# Side-chain preferences at the interface of a minibinder and a minor tail protein

The surface of the minor tail protein covered by the binder consisted of strands bearing two phenylalanines and a tryptophan, bordered by loops rich in serine, asparagine and tyrosine. An 88-residue minibinder was varied against this surface, each round being built on and compared with the best design so far, the incumbent. All structures and binding outcomes described here came from computation, not experiment.

Target sequence: MANELKYGDAVSLENGLSNWAGGFLDVTAGGPSGAAYAVQTASTAQRGGLSGTWKIASASPTPKPVGATVLSGDLVHLVNQFGNTSYLDVNGGPVAGSTGGKYGVYTSAAPNRAASTGEWFLFAETSSPQDGAIRTGDVVHILSNYSNANGGWLDISGGGAPSGGGLHTALTSYYSNRASGSGAWRFAPA

Starting binder sequence: RNAEVLDAVLNDTLRIKASSTPPEPDYPGEFVIIFDREKPSSLDTPYTLTLTIRDADGKERTYTGEVIPGPNAYLTLPVDDVFDALDA

Predicted starting complex, target first:
Amino acid sequence: MANELKYGDAVSLENGLSNWAGGFLDVTAGGPSGAAYAVQTASTAQRGGLSGTWKIASASPTPKPVGATVLSGDLVHLVNQFGNTSYLDVNGGPVAGSTGGKYGVYTSAAPNRAASTGEWFLFAETSSPQDGAIRTGDVVHILSNYSNANGGWLDISGGGAPSGGGLHTALTSYYSNRASGSGAWRFAPA
Amino acid sequence: RNAEVLDAVLNDTLRIKASSTPPEPDYPGEFVIIFDREKPSSLDTPYTLTLTIRDADGKERTYTGEVIPGPNAYLTLPVDDVFDALDA
């Protein structure tokens, strides 16, 4: 049946803040040494140049092939499609002024900038049927595998200064949902 | 605050990943237990989970409890429930 998320699919990731008003995961210029891009959410999934378009690649030691169904609990890379592509990555401290933030989030040209920094578990909070498949529209939480699954949960913050067209700065949080849906995500076809 | 996970094992043999979120005044802490679909386990049967944790005083404690992973390959345990069991 339709809507199963597949490895290699081009997708957007919408943030659940305040009843799904958190914006769409997006790259923009900036970032610390070693980063390819800064990461934010934007008001549209199509801000420009595929900055809001991501592909899912397996990060498992036994990689799943393109076209395989993405399951809750899978270890993945989230690959931004802007330019020469780059990988979602934890890097350094969270944006100044954040509460409950654990690490900063950027992209990297390499799948892992350092040990496990670009590896993410996807966990479906909702699923139907109960077969473990992640489907578009499911509520998903995204956990960094950095430091043996202690890299924190992908989230957004009102702190910092997102660049033009941005709504919120990305970070990881100690909590799977730091504020009113901020740690909830859903995938859609790009 | 220092509910750090040191080790997590199912049925005394299968090492798995787990992490902890520290408690805050308005955000209770939790342990997140992560199940590997590629290791030999059904996600719909019970397992004995053994967590080795370091508490706020730096002491190692061992929690044992039964869990059913579920189809989404993770579950959470409130830190307070774990420590209530250890302190009983």

In the starting model, binder Val32, Ile34 and Tyr74 covered the aromatic patch of target Phe121, Phe123 and Trp153. Binder Thr21 and Pro22 lay against the target loop carrying Tyr174 and Tyr175, while binder Asn72 hydrogen-bonded to target Ser72, Ala124 and Ser127.

## The aromatic patch and its surroundings

In the first round, the predicted verdict on A73T+Y74N was greatly reduced binding. Binder Tyr74 had rested on target Phe123, whereas binder Ala73 only grazed the surface, and the variant could not be placed reliably. Exchanging a ring for a small amide may have removed useful packing, although the two mutations were not separated.

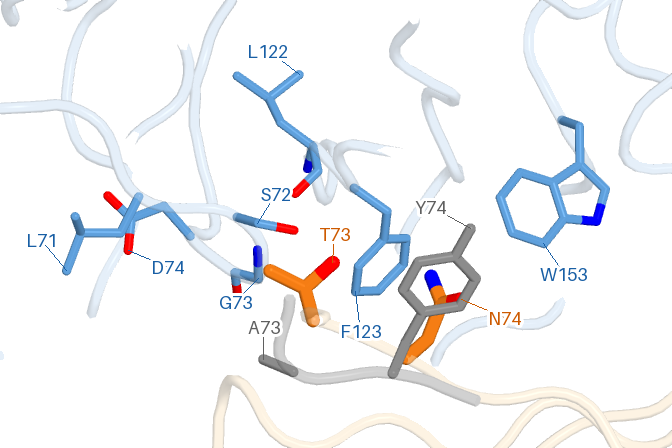
A73T+Y74N overlaid on the earlier pose near target Ser72, Gly73 and Phe123, with old side chains gray, new ones orange and target residues blue. Only one of the repeated predictions is pictured each time, with dashes for its possible hydrogen bonds; a bond that most other predictions lack is treated as absent in the text.

For modelled binding, E24F+P71N was very harmful. Binder Glu24 had hydrogen-bonded to target Tyr175, and binder Pro71 had leaned on target Gln130. No dependable pose emerged, so the cause could have been the missing carboxylate, a loop loosened without its proline, or both.

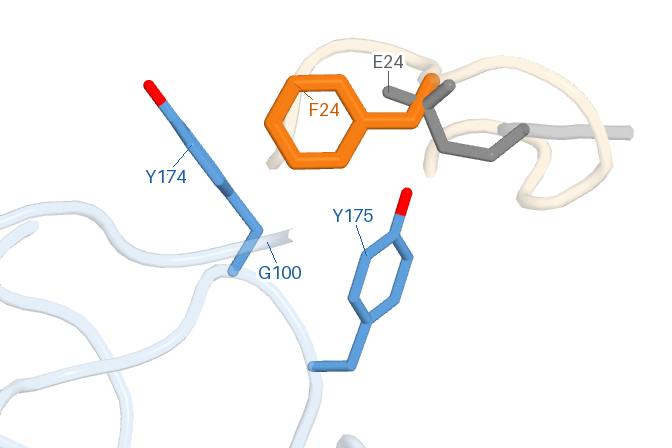
E24F beside target Tyr174 and Tyr175.

The computed call on P40I was better binding, making this variant the incumbent. Neither proline nor isoleucine at this binder loop position made lasting contact with the target, and binder Asn72 lost its hydrogen bond to target Ser127. The contacts did not explain the gain.

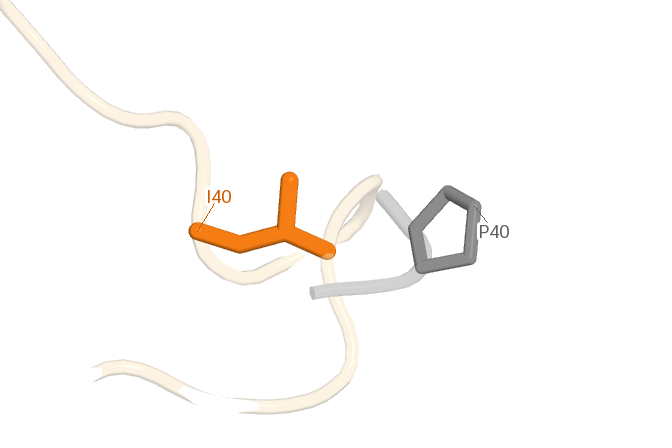
P40I, with no target residue near enough to be drawn.

I34L+N72A was expected to weaken the complex severely. Binder Ile34 had reached from its strand to target Phe121 and Phe123, and binder Asn72 had bonded to the backbone of target Ala124. Leucine changed the hydrophobic shape and alanine removed the amide, but with the resulting pose uncertain, neither could be singled out.

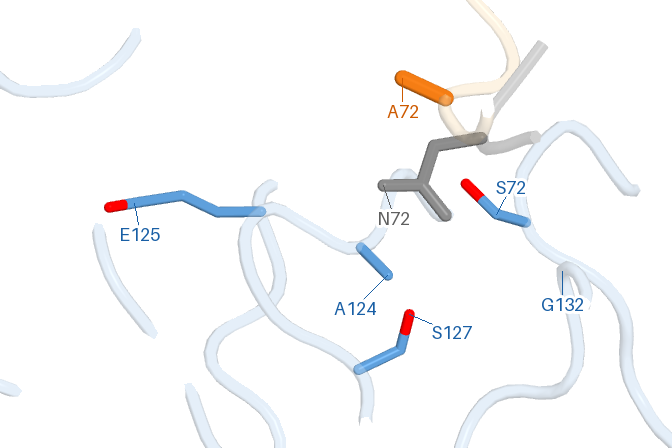
N72A overlaid on the earlier pose near target Ser72, Ala124 and Ser127.

Binding was next evaluated for P22F+E38D, which hurt it badly in the prediction. Binder Pro22 had contacted target Tyr174 and bonded through its backbone to target Tyr175, while binder Glu38 only brushed target Ser60, Thr62 and Lys64. The variant found no convincing placement, possibly because proline had shaped the strand to fit the tyrosine loop.

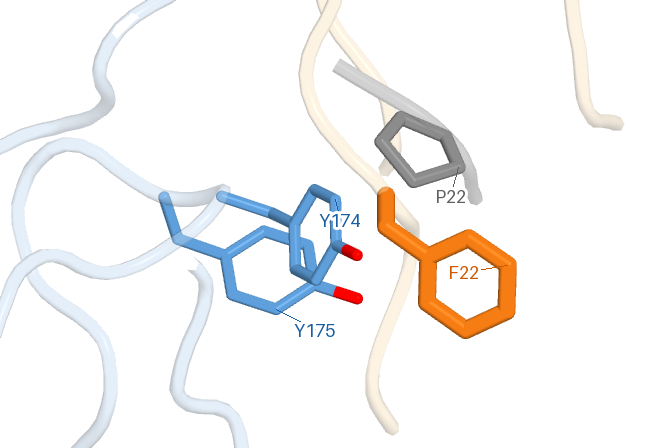
P22F beside target Tyr174 and Tyr175.

The predicted change in binding for Y74V was a large decrease. Valine on this binder strand still touched target Phe123, as tyrosine had. Hydrophobic contact alone therefore seemed insufficient, and the position probably needed the reach, broad ring or hydroxyl of tyrosine.

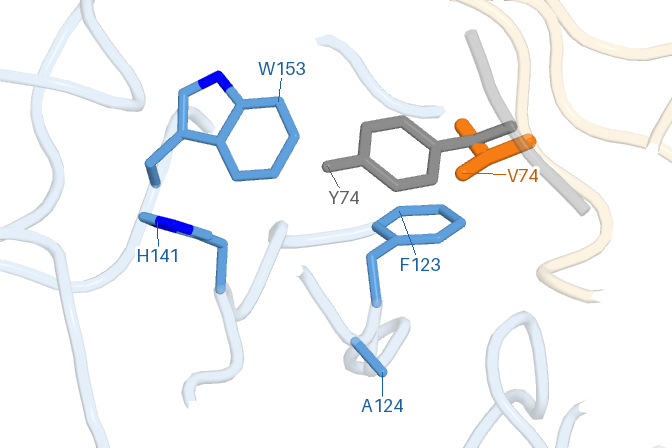
Y74V among target Phe123, Ala124, His141 and Trp153.

## The flanking loops and neighbouring strands

For P22I+V32I, the modelled verdict was sharply reduced binding. Binder Pro22 had sat against target Tyr174, and binder Val32, on another strand, against target Trp153. Both replacements were hydrophobic, yet no trustworthy pose remained, suggesting that shape or backbone geometry mattered at one or both sites.

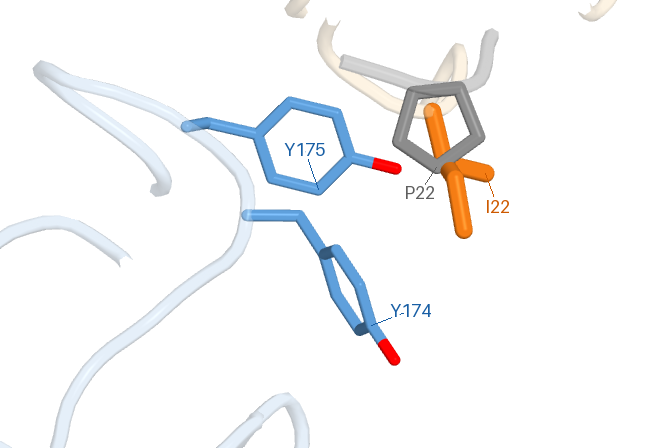
P22I overlaid on the earlier pose beside target Tyr174 and Tyr175.

R37V+E38K was highly detrimental to predicted binding. Binder Arg37 had extended from its loop to lie on target Leu71 and bond to the backbone of target Ser72. Valine could not supply that bond, and lysine at binder position 38 may have been repelled by target Lys64. The variant's placement was too uncertain to distinguish these explanations.

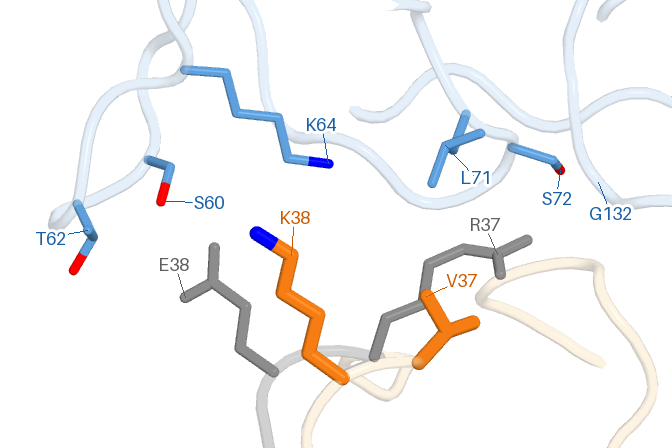
R37V+E38K overlaid on the earlier pose near target Lys64, Leu71 and Ser72.

P23V+E38D was called better in the prediction, and both mutations joined P40I in the incumbent. Binder Pro23 had skimmed target Tyr175, whereas valine made no stable contact, and binder Asp38 only just reached target Thr62. Elsewhere, binder Pro22 gained packing against target Tyr175, and binder Asn72 recovered its bond to target Ser127. The benefit may thus have been indirect, and could not be assigned to either mutation.

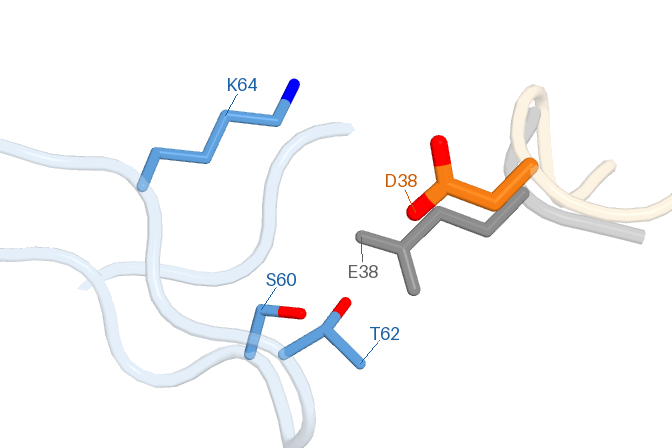
E38D near target Ser60, Thr62 and Lys64.

T21D+N72Q was expected to weaken the complex. Binder Thr21 had lain against target Tyr174 and Tyr175, but aspartate bonded to target Ser176 instead. The longer binder Gln72 reached target Gln130 and Gly132 while giving up target Ser127. The pose shifted, and binder Lys17 and Ser19 lost bonds to target Asn148 and Ala149, respectively, so the new contacts apparently failed to repay those displaced.

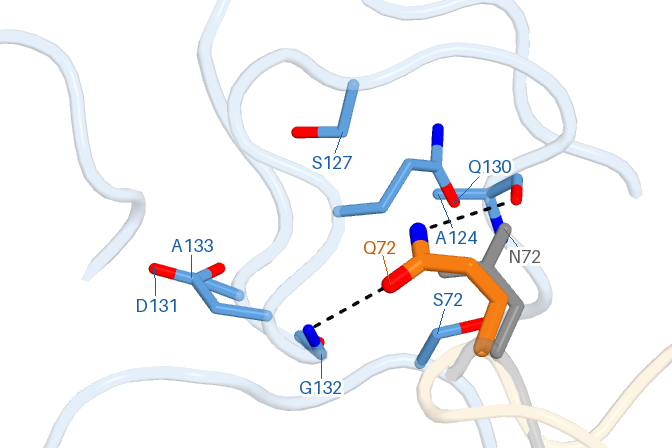
N72Q among target Ser72, Ala124, Gln130 and Gly132.

When evaluated, P22K+I34K greatly hurt modelled binding. Binder Pro22 had contacted target Tyr174 and Tyr175, and binder Ile34 had covered target Phe121 and Phe123. No reliable complex was obtained. Burying charge against these rings was plausibly costly, although losing the proline might have sufficed.

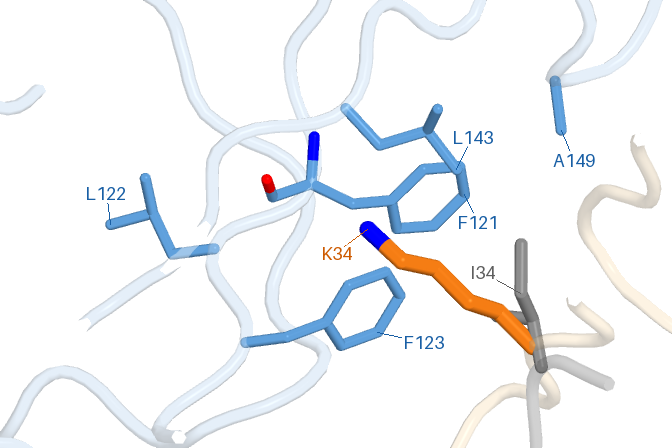
I34K overlaid on the earlier pose near target Phe121, Phe123 and Leu143.

With N72R+Y74L, computed binding showed a large decrease. Binder Arg72 bonded to the backbone of target Ala124 and Glu125 but no longer to target Ser127, and binder Leu74 stayed on target Phe123. Binder Asp38 gained a bond to target Ser60, while binder Ser19 lost its bond to target Ala149. The resemblance to Y74V suggested, without proving, that removing the tyrosine contributed.

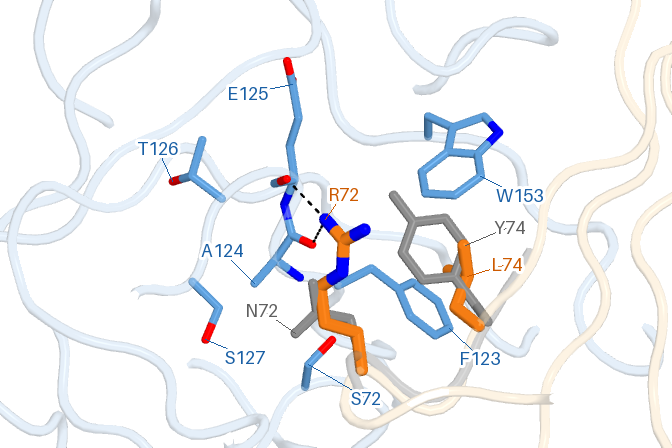
N72R+Y74L near target Phe123, Ala124, Glu125 and Ser127.

The predicted verdict on Y27F+R37A was much weaker binding. Binder Tyr27, in a loop, had contacted target Tyr175 and Arg178 and bonded to the latter's backbone, much as binder Arg37 had to the backbone of target Ser72. Both mutations removed side-chain hydrogen-bond donors, which may explain why no credible pose was found.

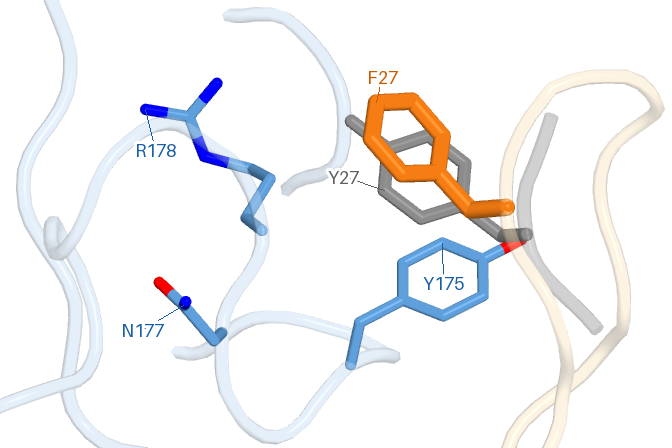
Y27F beside target Tyr175, Asn177 and Arg178.

## Around target Trp153 and Ser127

For predicted binding, S19I+N72Y was beneficial, and both mutations were carried forward. Binder Ser19 had bonded to the backbone of target Ala149, whereas isoleucine at this strand position nestled among target Leu143, Ala149, Asn150 and Trp153. Binder Tyr72 kept the backbone bond to target Ser72, spread across target Ala124, Ser127, Gln130 and Gly132, and bonded to both the side chain and backbone of target Ser127.

Binder Thr21 also exchanged its packing on the target tyrosines for contact with target Trp153, hydrogen-bonding to that residue and to the backbone of target Tyr174. The larger side chains probably filled the interface more completely, though their shares of the gain were not isolated.

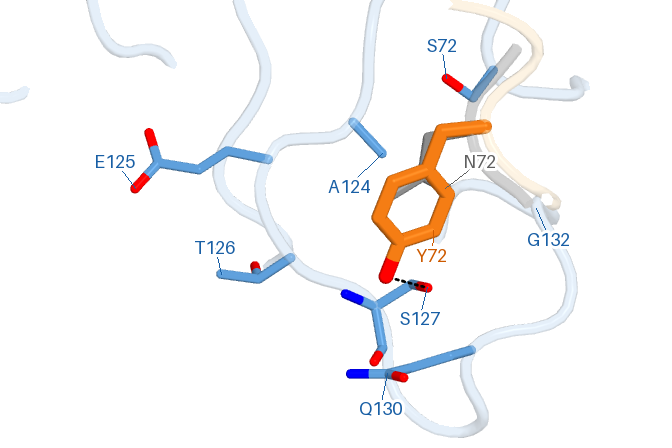
N72Y among target Ser72, Ala124, Ser127, Gln130 and Gly132.

The computed call on V23D+Y72G was worse binding. In the incumbent, binder Val23 made backbone-to-backbone bonds with target Ser176 and Asn177, but aspartate held no steady contact. Binder Gly72 retained only the backbone bond to target Ser72, and binder Ile19 and Thr21 both left target Trp153. Losses at either mutated site could have been responsible.

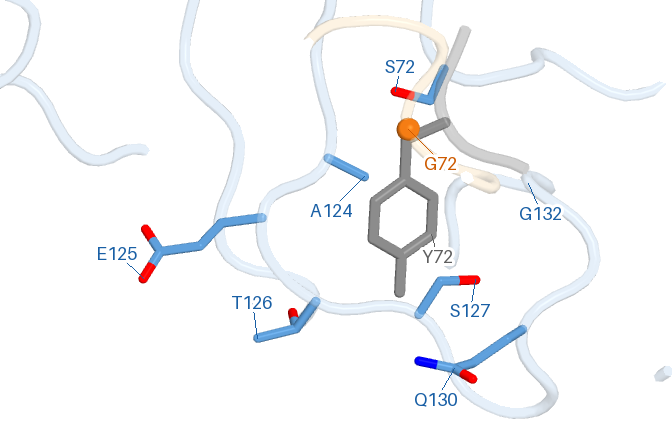
Y72G near target Ser72, Ala124, Ser127 and Gln130.

K17Y was expected to give a weaker complex. Binder Lys17, in a loop, had lain along target Phe121 and Ala149 and hydrogen-bonded to target Asn148. Tyrosine touched the same residues without that bond. Binder Ile19 and Thr21 again lost target Trp153, and renewed contacts with the target's tyrosine loop apparently did not compensate.

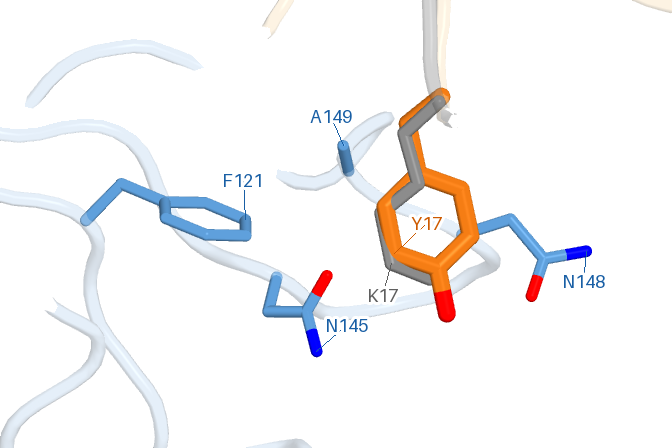
K17Y among target Phe121, Asn145, Asn148 and Ala149.

Binding was evaluated for P22K alone, which hurt it severely in the model. Binder Pro22 had rested on target Tyr175 and shared a backbone bond with target Ser176, and the lysine variant had no well-defined pose. A compact, rigid residue seemed important here, consistent with every earlier round that replaced this proline.

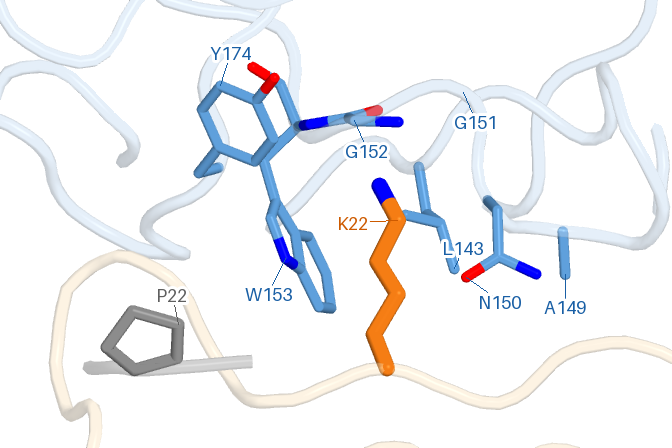
P22K overlaid on the earlier pose near target Asn150, Trp153 and Tyr174.

## The interface as a whole

The best design carried S19I+P23V+E38D+P40I+N72Y. It was predicted to bind far better than the starting design, and its interface was modelled with confidence.

Final binder sequence: RNAEVLDAVLNDTLRIKAISTPVEPDYPGEFVIIFDRDKISSLDTPYTLTLTIRDADGKERTYTGEVIPGPYAYLTLPVDDVFDALDA

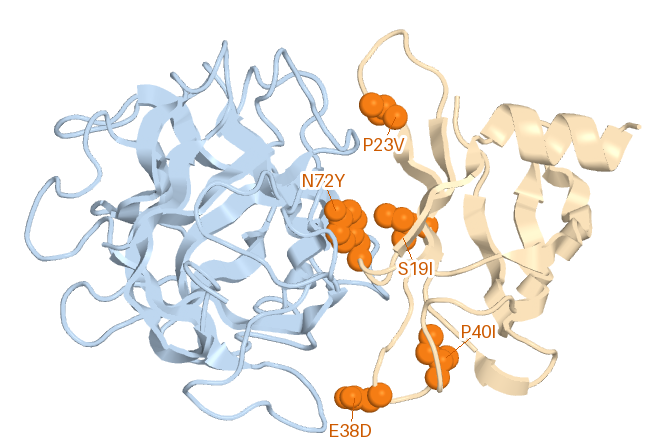
The whole final complex, with the target pale blue, the binder pale orange and side chains that differ from the start as orange spheres.

The predictions favored close hydrophobic coverage of target Phe121, Phe123 and Trp153 by binder Ile19, Val32, Ile34 and Tyr74, supported by the small, hydrogen-bonding Thr21. Around this core, they favored side chains able both to pack and to hydrogen-bond: binder Lys17 toward target Asn148, binder Arg37 toward target Ser72, and binder Tyr72 toward target Ser127. Proline suited binder position 22, beside target Tyr175.

Single mutations gave the firmest support for keeping binder Lys17, Pro22 and Tyr74, and for the unexplained benefit of Ile40; the other preferences rested on paired mutations. On that evidence, the models disfavored smaller non-aromatic residues at binder position 74 and replacement of the proline at 22, and, more tentatively, charge at 21 or 34 and shortened side chains at 37 or 72.